Interviewer: The target is a bacterial fructosamine kinase, with this sequence: MEPWIEAVSNLIATQTGQPFDASRPRGAGGGSISQGFVLAGRDGRRFFVKRNQLRLRPMFKAEAAGLTELARCSDLRIPGALGVVAEGTACFLVLEHLELGGPADGARLGEGVAALHRITAREFGWQMDNFIGSTPQPNAPRTDDWAEFFREQRLAHQRQLAGQNGAHRALLDAVAELEQELGGFFTDYRPMPSLLHGDLWSGNWGFLPDGSPALFDPAVYYGDREADIAMMELFGHPGTDFFAAYNEHMPLDPGYPVRRELYNLYHILNHFNLFGGGYAMQAERMALGLLAQLR

The starting design is a 76-residue minibinder: MEEFIKEYVALLKEFGIELTEEQARKKAKAFGNDKSNQLRFMENYALYKGEGILDVKERKKFLSKFFKLIEKYRNQ

Computed backbone of the complex, before any changes:
């Protein structure tokens, strides 16, 4: 039995109050791949396990805390986090396994995401920093000023990383100018600090066999709910049934289409910082287009 | 699109990311028949799966090959 299987099985036993006799996972090996996989026990229970390098344990700790925060929403199925365990040079996040692949139900997703966004706090941000992908995502200092939070903790942060990753001056200057003019997007719009999934693209939602919507892989914080909706449109689209249901419960402001571009600039900058490629040019075009909207 | 799915799945398998052509086709179809929408989803899916490649040299190799694949089909 590999030491990490024993460590994960002991965590499961402790957290569930029942011994866990794990089957050996097929294809789970080598240090060159960090992937999620299903760990099955002799008793038929199954858990979802994420593996990464030990140095990324804070990322798993933040994910577990984020799932706990999201679980406050009873209208969405959120996988429970059993915990994080280190073994050797690796760390493991152990989650409830969800049987995904059920029939899509955009209306239930819309109701659920609206219910999530009705959970509010006094201030923007969160009690801890987390990660968007593998990029650090600062969530402090907390503030009641959304433009300040988004400027400092979202755009400026990504611009600094883009500079470190060799972005051209034109992109960096455009984003810096946008930061200075940011207030123009919020003059008649004051969002509540809503609980966000934080990484709500279509790979991070799914449906159980009974049609219940589920969310996973969060980068939570309290922010403008429009940021979650914007990302739902960036890499796919949740469909018209989603928007009909969402708008019935939490109508989007008429200014959303313009701010959608602003919020998705954060994600496109993050894609440049993670993956490189044509995302720098896309981010530059978005920033210049946003500045043009203010003139 | 069928040719793209074949190359996409083969590239993912080369880097240890398991996905069958049937699974890829099903994932793309979940976003309707708009090929642009399907490609945007499949692009992001592969990028985040590639984050699971722990070896930095292998991850960079994956990204290089993947962007060449995307560029090939985006320009058609």
């Amino acid at each position: 039995m590999e030491p990490w299987i024993e460590a994960v099985s002991n965590l499961i036993a402790t957290q569930t109050g029942q011994p866990f006799d794990a089957s050996r996972p097929r294809g789970a090996g080598g240090g060159s791949i960090s992937q999620g996989f299903v760990l099955a026990g002799r008793d038929g229970r199954r858990f979802f396990v994420k593996r990464n390098q030990l140095r990324l344990r804070p990322m798993f700790k933040a994910e577990a805390a984020g799932l706990t925060e999201l679980a406050r929403c009873s209208d969405l199925r959120i996988p429970g986090a059993l915990g994080v365990v280190a073994e050797g040079t690796a760390c493991f996040l152990v989650l409830e396994h969800l049987e995904l692949g059920g029939p899509a139900d955009g209306a239930r997703l819309g109701e659920g995401v609206a219910a999530l966004h009705r959970i509010t706090a006094r201030e923007f941000g969160w009690q801890m920093d987390n990660f968007i992908g593998s990029t650090p995502q600062p969530n402090a200092p907390r503030t009641d000023d959304w433009a300040e939070f988004f400027r400092e903790q979202r755009l400026a942060h990504q611009r600094q990383l883009a500079g470190q990753n060799g972005a051209h001056r034109a992109l960096l200057d455009a984003v810096a100018e946008l930061e200075q003019e940011l207030g123009g997007f919020f003059t008649d719009y004051r969002p509540m600090p809503s609980l966000l999934h934080g990484d709500l693209w279509s790979g991070n939602w799914g449906f159980l066999p009974d049609g219940s919507p589920a969310l996973f892989d969060p980068a939570v914080y309290y922010g403008d709910r429009e940021a979650d909706i914007a990302m739902m449109e960036l890499f796919g689209h949740p469909g018209t049934d989603f928007f009909a249901a969402y708008n019935e419960h939490m109508p989007l402001d008429p200014g959303y289409p313009v701010r959608r571009e602003l919020y998705n600039l954060y994600h496109i900058l993050n894609h440049f910082n993670l993956f490189g490629g044509g995302y720098a040019m896309q981010a530059e075009r978005m920033a210049l287009g946003l500045l043009a909207q203010l003139r | 699109m069928e040719e793209f799915i074949k190359e996409y799945v083969a590239l993912l398998k080369e880097f240890g990311i398991e996905l069958t052509e049937e699974q890829a086709r099903k994932k793309a179809k979940a976003f309707g028949n708009d090929k642009s929408n399907q490609l945007r989803f499949m692009e992001n899916y592969a990028l985040y799966k590639g984050e699971g490649i722990l070896d930095v040299k292998e991850r960079k190799k994956f990204l290089s090959k993947f962007f060449k694949l995307i560029e090939k089909y985006r320009n058609q």

How does it sit on the kinase?

Designer: Its third helix supplies most of the interface. There, binder Phe41, Asn44 and Tyr48 gather around target Trp201, while binder Arg40, Glu43, Asn44 and Glu51 hydrogen-bond to target Leu234, Tyr279, His271 and Ser134, respectively. Binder Leu47 joins Leu63 and Phe67 of helix 4 against an aromatic patch, target Phe275 and Tyr279. These structures are computed rather than measured, as is every gain, loss or tie in binding.

Interviewer: The first round swaps binder Arg40 to Asn. Is that a stronger binder, a weaker binder or no change?

Designer: A weaker binder, by prediction. Arginine reaches from helix 3 to the backbone of target Leu234. The shorter asparagine loses that hydrogen bond and only grazes target Phe235, which may explain the drop. The starting design remains the current lead.

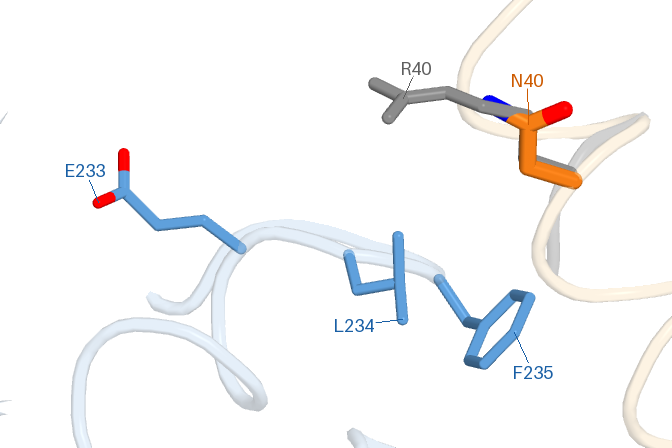
Binder Arg40 to Asn near target Leu234 and Phe235, with the old side chain gray, the new one orange and target residues blue. The close-ups each come from a single predicted structure, whose polar contacts are dashed; the text counts only contacts that most of the models share.

Interviewer: Does the Arg40 to Val variant bind less well than the current lead?

Designer: Yes, it is predicted to. Valine rests against target Phe235, but its side chain cannot hydrogen-bond, and binder Leu54 loses its packing against target Ile33 and Ser34. The nonpolar contact seems too little compensation, so Arg40 stays.

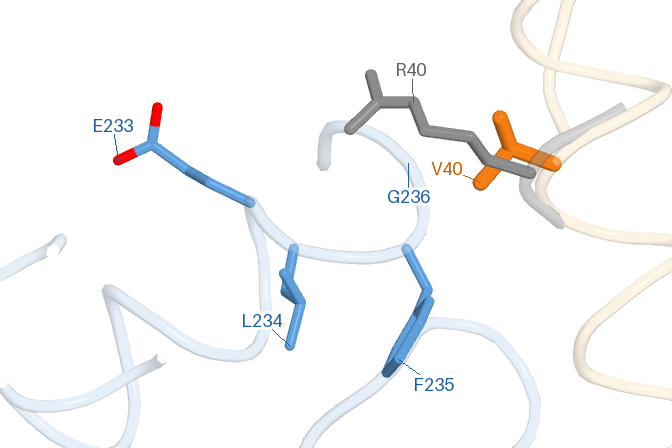
Binder Arg40 to Val, beside target Leu234, Phe235 and Gly236.

Interviewer: In which direction do Asn44 to Ser and Ile53 to Leu together push binding?

Designer: Sharply downward in the prediction, and the variant has no reliable placement on the target. Binder Asn44 lies against target Trp201 and Phe235 and bonds to His271, while binder Ile53, in a loop, only brushes target Ser32 and Ile33. Serine may be too short to stand in for asparagine, but the two effects cannot be separated. Neither swap is kept.

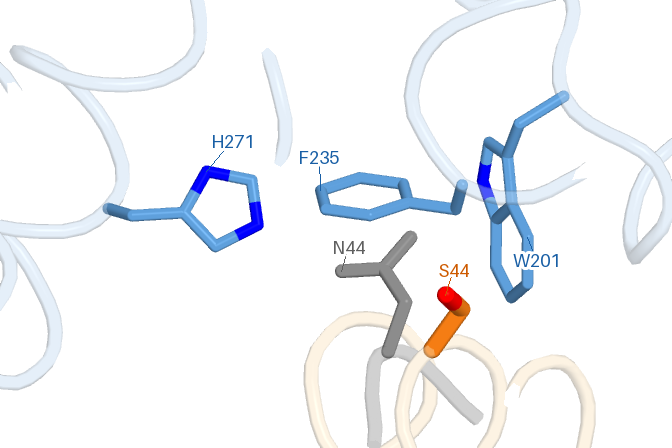
Binder Asn44 to Ser, with target Trp201, Phe235 and His271.

Interviewer: How would you sort Tyr48 to Lys: stronger, weaker or unchanged?

Designer: Stronger, as modelled. The tyrosine on helix 3 leans on target Trp201 and His271. Lysine keeps the tryptophan contact and adds a salt bridge to target Asp199. It probably suits this spot because its hydrocarbon stem can lie along a ring while its positive tip meets the acid. This becomes the current lead.

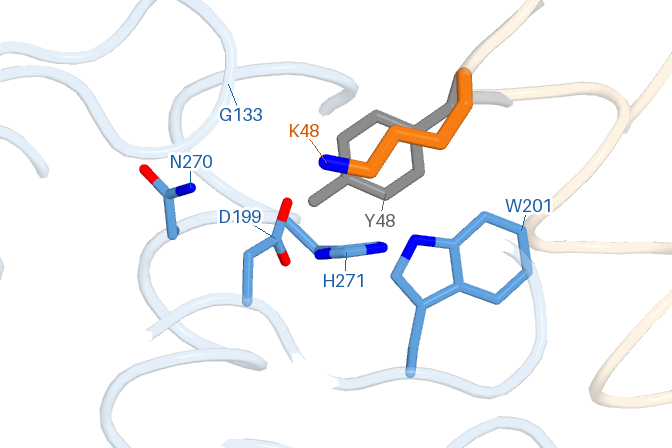
Binder Tyr48 to Lys, among target Asp199, Trp201 and His271.

Interviewer: With Lys48 in place, does Leu54 to His bind less well?

Designer: Yes, predicted binding falls. This loop residue leaves target Ile33 and Gln53 for target Leu56, Met59, Phe131 and Ser134, and the binder shifts. New contacts form, but binder Phe31, Phe41 and Glu43 lose their links to target Ser202, Trp201 and Tyr279, respectively. The rearrangement apparently costs more than it returns, and Leu54 stays.

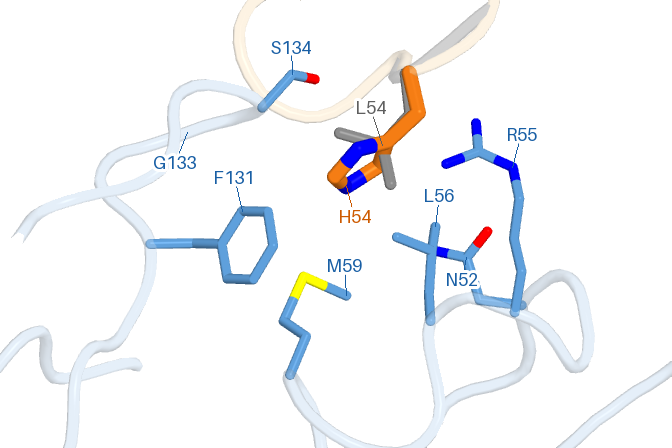
Binder Leu54 to His near target Leu56, Met59, Phe131 and Ser134, with the old binder laid onto the new pose.

Interviewer: Which way does Glu51 to Arg move binding?

Designer: Far downward, computationally, with no trustworthy bound arrangement. The glutamate on helix 3 hydrogen-bonds to target Ser134 and touches target Phe275. Arginine is longer, oppositely charged and a donor rather than an acceptor, so it plausibly cannot fill that role. The swap is dropped.

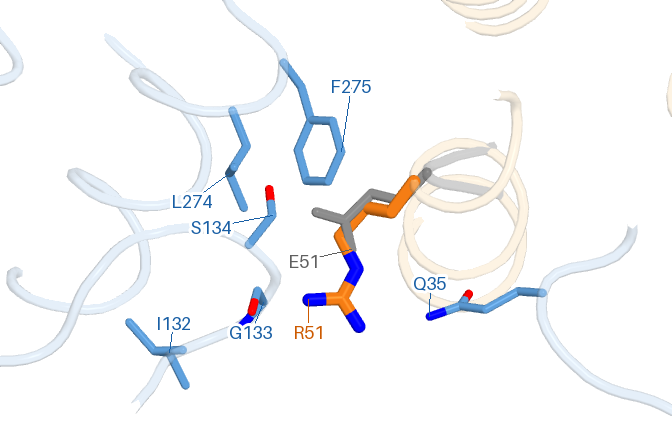
Binder Glu51 to Arg near target Ser134 and Phe275, with the variant laid onto the earlier design's pose.

Interviewer: This round pairs Phe31 to Gln with Arg40 to Asn. Stronger, weaker or no change?

Designer: Stronger in the prediction, and both swaps enter the current lead. On helix 2, Phe31 sits against target Ser202 and Gly236, whereas glutamine hydrogen-bonds to that serine. Binder Asn40 again gives up the bond to target Leu234. Since it hurts by itself in the first round, a polar partner for the serine is a tempting explanation. But Gln31 is not tested alone, and Lys48 is now present, so the credit belongs to the pair.

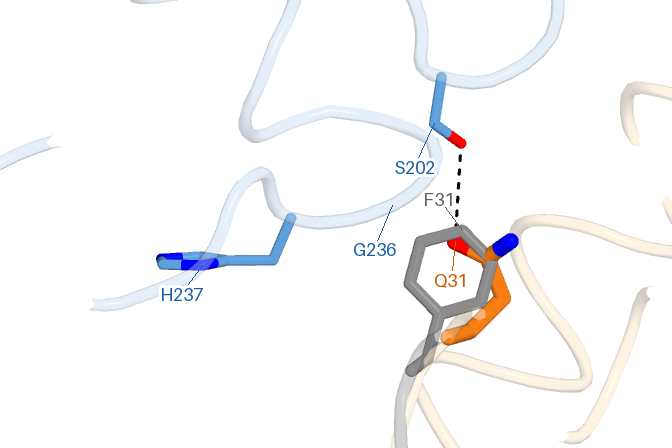
Binder Phe31 to Gln, beside target Ser202, Gly236 and His237.

Interviewer: Does a variant with Asn40 to Tyr and Leu63 to Arg bind less well?

Designer: Yes, much less well, as computed. Tyrosine gains packing against target Phe235 and a hydrogen bond to target Gln282. Arginine touches target Phe275 as leucine does, yet binder Phe67 comes away from target Phe275 and Tyr279. Bulk at position 40 or charge beside the aromatic patch could be responsible. Both swaps are set aside.

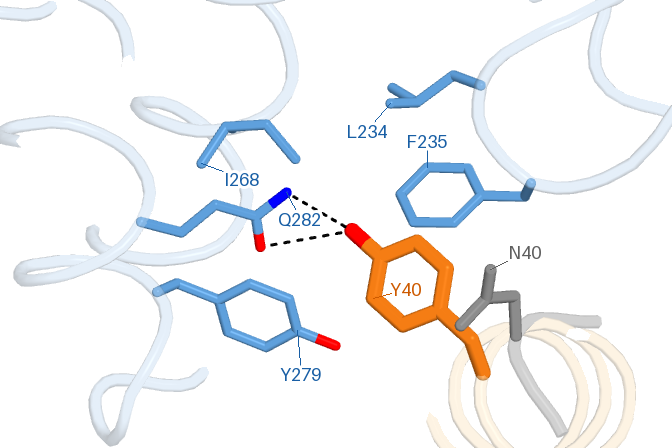
Binder Asn40 to Tyr, with target Phe235, Tyr279 and Gln282.

Interviewer: Where do Glu43 to Lys and Ile53 to Leu take binding?

Designer: A long way down, by prediction. Binder position 43 loses its hydrogen bond to target Tyr279, and lysine finds no lasting partner. Position 53 trades contact with target Ile33 for a backbone hydrogen bond to target Ser134. The binder shifts, also parting its Gln31 from target Ser202 and its Phe67 from target Tyr279. Leu53 now appears in two poor pairs, so I cannot blame the charge reversal alone. Neither is retained.

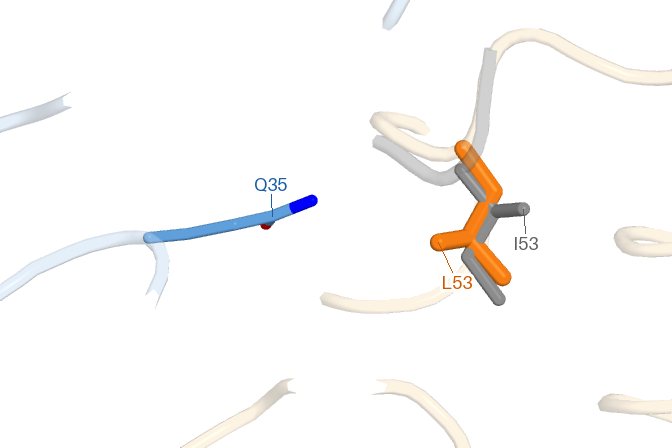
Binder Ile53 to Leu near target Gln35, with the old binder laid onto the new pose.

Interviewer: Which bin takes Asn40 to Phe: stronger, weaker or unchanged?

Designer: Weaker, by a large predicted margin. Asparagine skims target Leu234 and Phe235, and the new ring skims only the latter. A large nonpolar group may be left with little to bury against, but the contacts do not explain so steep a fall. Asn40 stays.

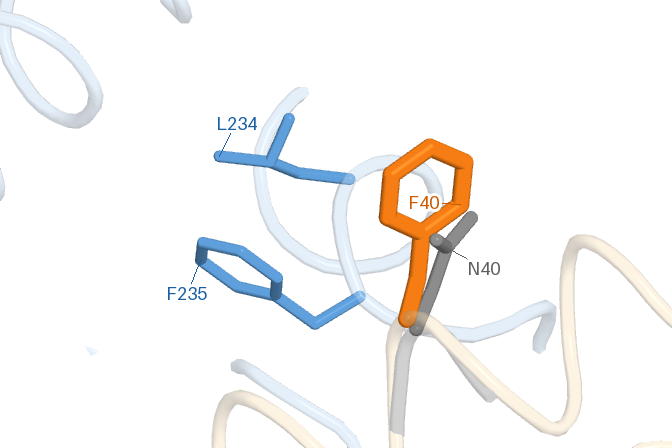
Binder Asn40 to Phe, beside target Leu234 and Phe235.

Interviewer: Does Leu63 to Gly bind less well than the current lead?

Designer: No, it is predicted to bind better, and it becomes the current lead. Leucine presses on target Phe275, which glycine hardly reaches. The binder resettles, with its Glu43, Leu47 and Glu51 gaining packing against target Tyr279, His271 and Leu274, respectively, although its Phe67 leaves target Phe275. Glycine usually destabilizes a helix, but removing bulk from helix 4 may let helix 3 sit closer.

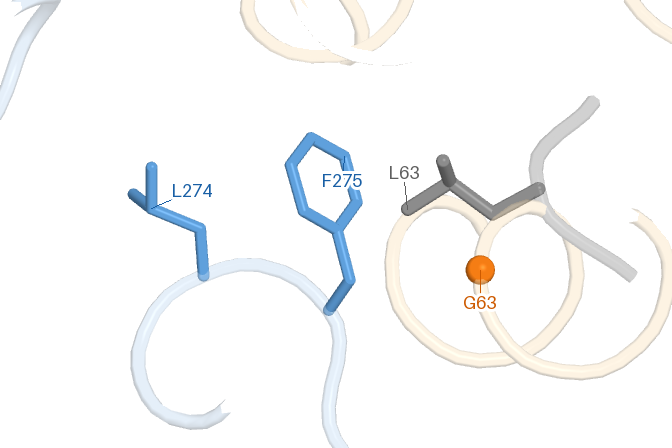
Binder Leu63 to Gly, next to target Leu274 and Phe275.

Interviewer: In which direction do Leu47 to Gly and Lys48 to Ser push binding?

Designer: Nowhere much, as modelled. Binder position 47 gives up most of its contact with target His271, Phe275 and Tyr279, and position 48 loses the salt bridge to target Asp199. Other contacts reshuffle, with binder Lys60 meeting target Leu274 and binder Phe66 meeting target Phe275. That might compensate, though it does not clearly account for the tie. The current lead keeps Leu47 and Lys48.

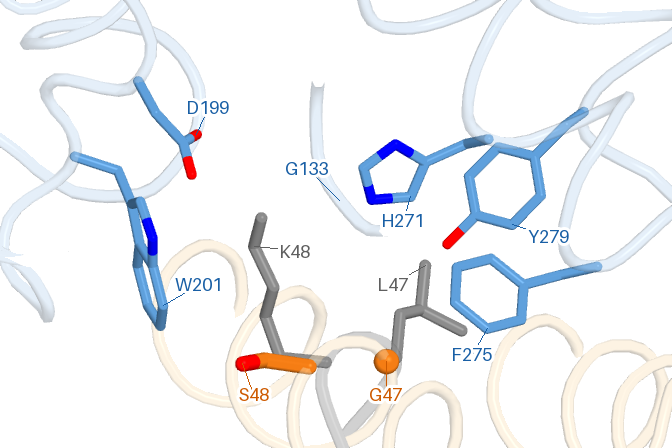
Binder Leu47 to Gly and Lys48 to Ser, with target Asp199, Trp201, His271 and Phe275.

Interviewer: Is Glu51 to Gln stronger, weaker or no change?

Designer: Essentially no change in predicted binding. Glutamine preserves the hydrogen bonds to target Ser134, including its backbone, and the packing against target Leu274 and Phe275. Alongside the arginine result, this suggests that size and hydrogen bonding matter more here than negative charge. Glu51 stays.

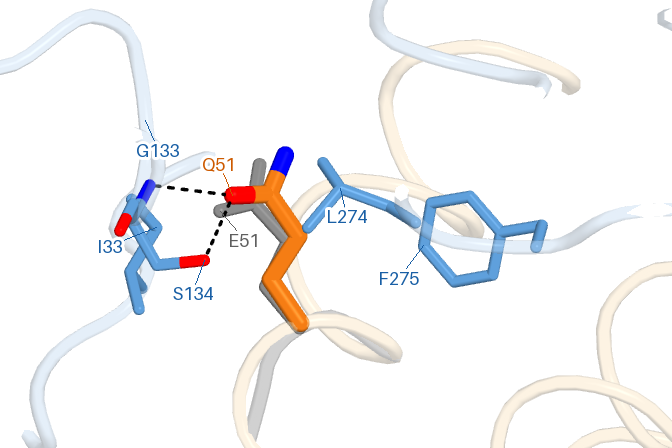
Binder Glu51 to Gln, among target Ser134, Leu274 and Phe275.

Interviewer: Does Phe67 to Tyr bind less well?

Designer: No, it is expected to bind about as well. Either ring on helix 4 lies against target Gly278 and Tyr279, and the added hydroxyl seems neither to help nor to interfere. The current lead is unchanged.

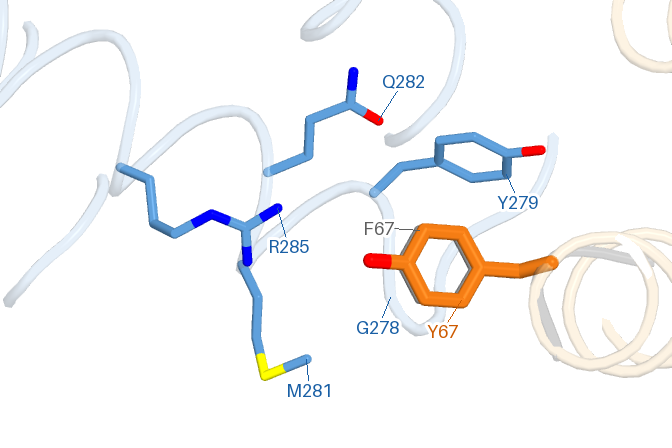
Binder Phe67 to Tyr, beside target Gly278 and Tyr279.

Interviewer: Which way does Asn44 to Gln send binding?

Designer: The estimate stays roughly put. Glutamine still sits against target Trp201 and Phe235 and hydrogen-bonds to target His271, though binder Arg59 loses its bond to the backbone of target Leu274. The site appears to accept an amide of either length. Asn44 is retained.

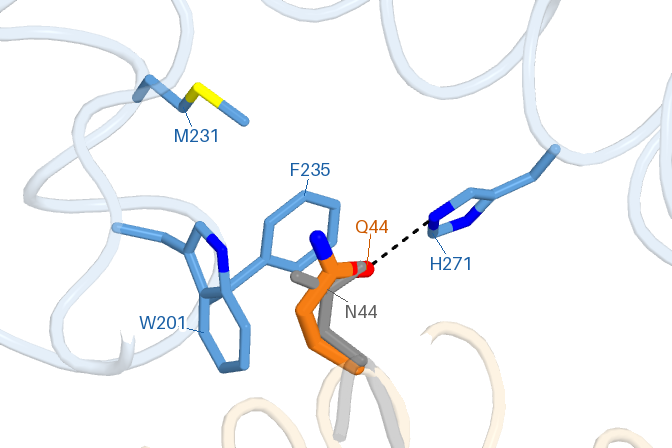
Binder Asn44 to Gln, with target Trp201, Phe235 and His271.

Interviewer: How does Leu54 to His sort on the current lead: stronger, weaker or unchanged?

Designer: About unchanged in the prediction, so Leu54 stays. Both side chains rest on target Gln53. In the earlier round, this swap comes with a shifted binder and weaker computed binding, so its effect seems to depend on the surrounding design.

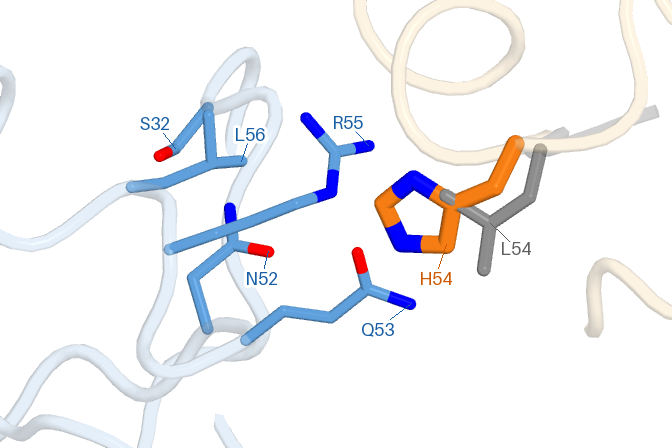
Binder Leu54 to His, near target Ser32, Gln53 and Leu56.

Interviewer: Which design comes out best overall?

Designer: The one carrying Phe31 to Gln, Arg40 to Asn, Tyr48 to Lys and Leu63 to Gly. It is predicted to bind far better than the start, with a confidently modelled interface. Its sequence is: MEEFIKEYVALLKEFGIELTEEQARKKAKAQGNDKSNQLNFMENYALKKGEGILDVKERKKFGSKFFKLIEKYRNQ

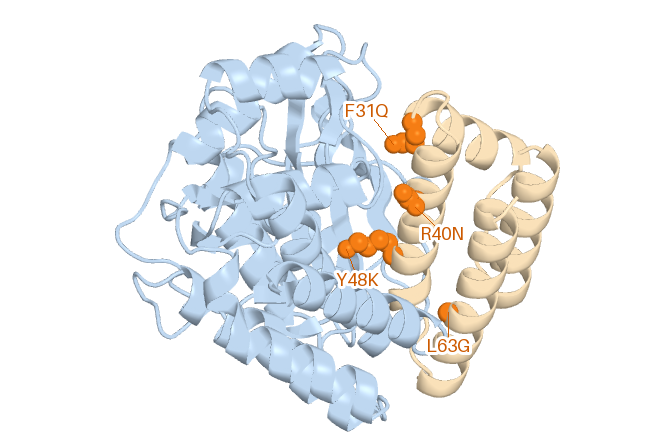
The final complex, with the target pale blue, the binder pale orange and side chains that differ from the start as orange spheres.

Interviewer: What does this target want from a binder?

Designer: The predictions favor a helix 3 that combines packing with well-placed polar tips. That means an amide at binder position 44 for target Trp201, Phe235 and His271, glutamate or glutamine at 51 for target Ser134, and glutamate at 43 for target Tyr279. Lysine at 48, facing target Asp199, is preferred to tyrosine, although losing it together with Leu47 is tolerated.

Around that helix, they favor Gln31 facing target Ser202, paired with Asn40, and glycine over leucine at 63. Phenylalanine or tyrosine serves at 67, while binder Arg59, Lys60 and Phe62 cover target Phe275.

They disfavor arginine at 51 and valine or phenylalanine at 40, and histidine at 54 is neutral at best. Ser44 or Lys43 with Leu53, and Tyr40 with Arg63, are combinations to avoid, though the share of each swap remains unknown.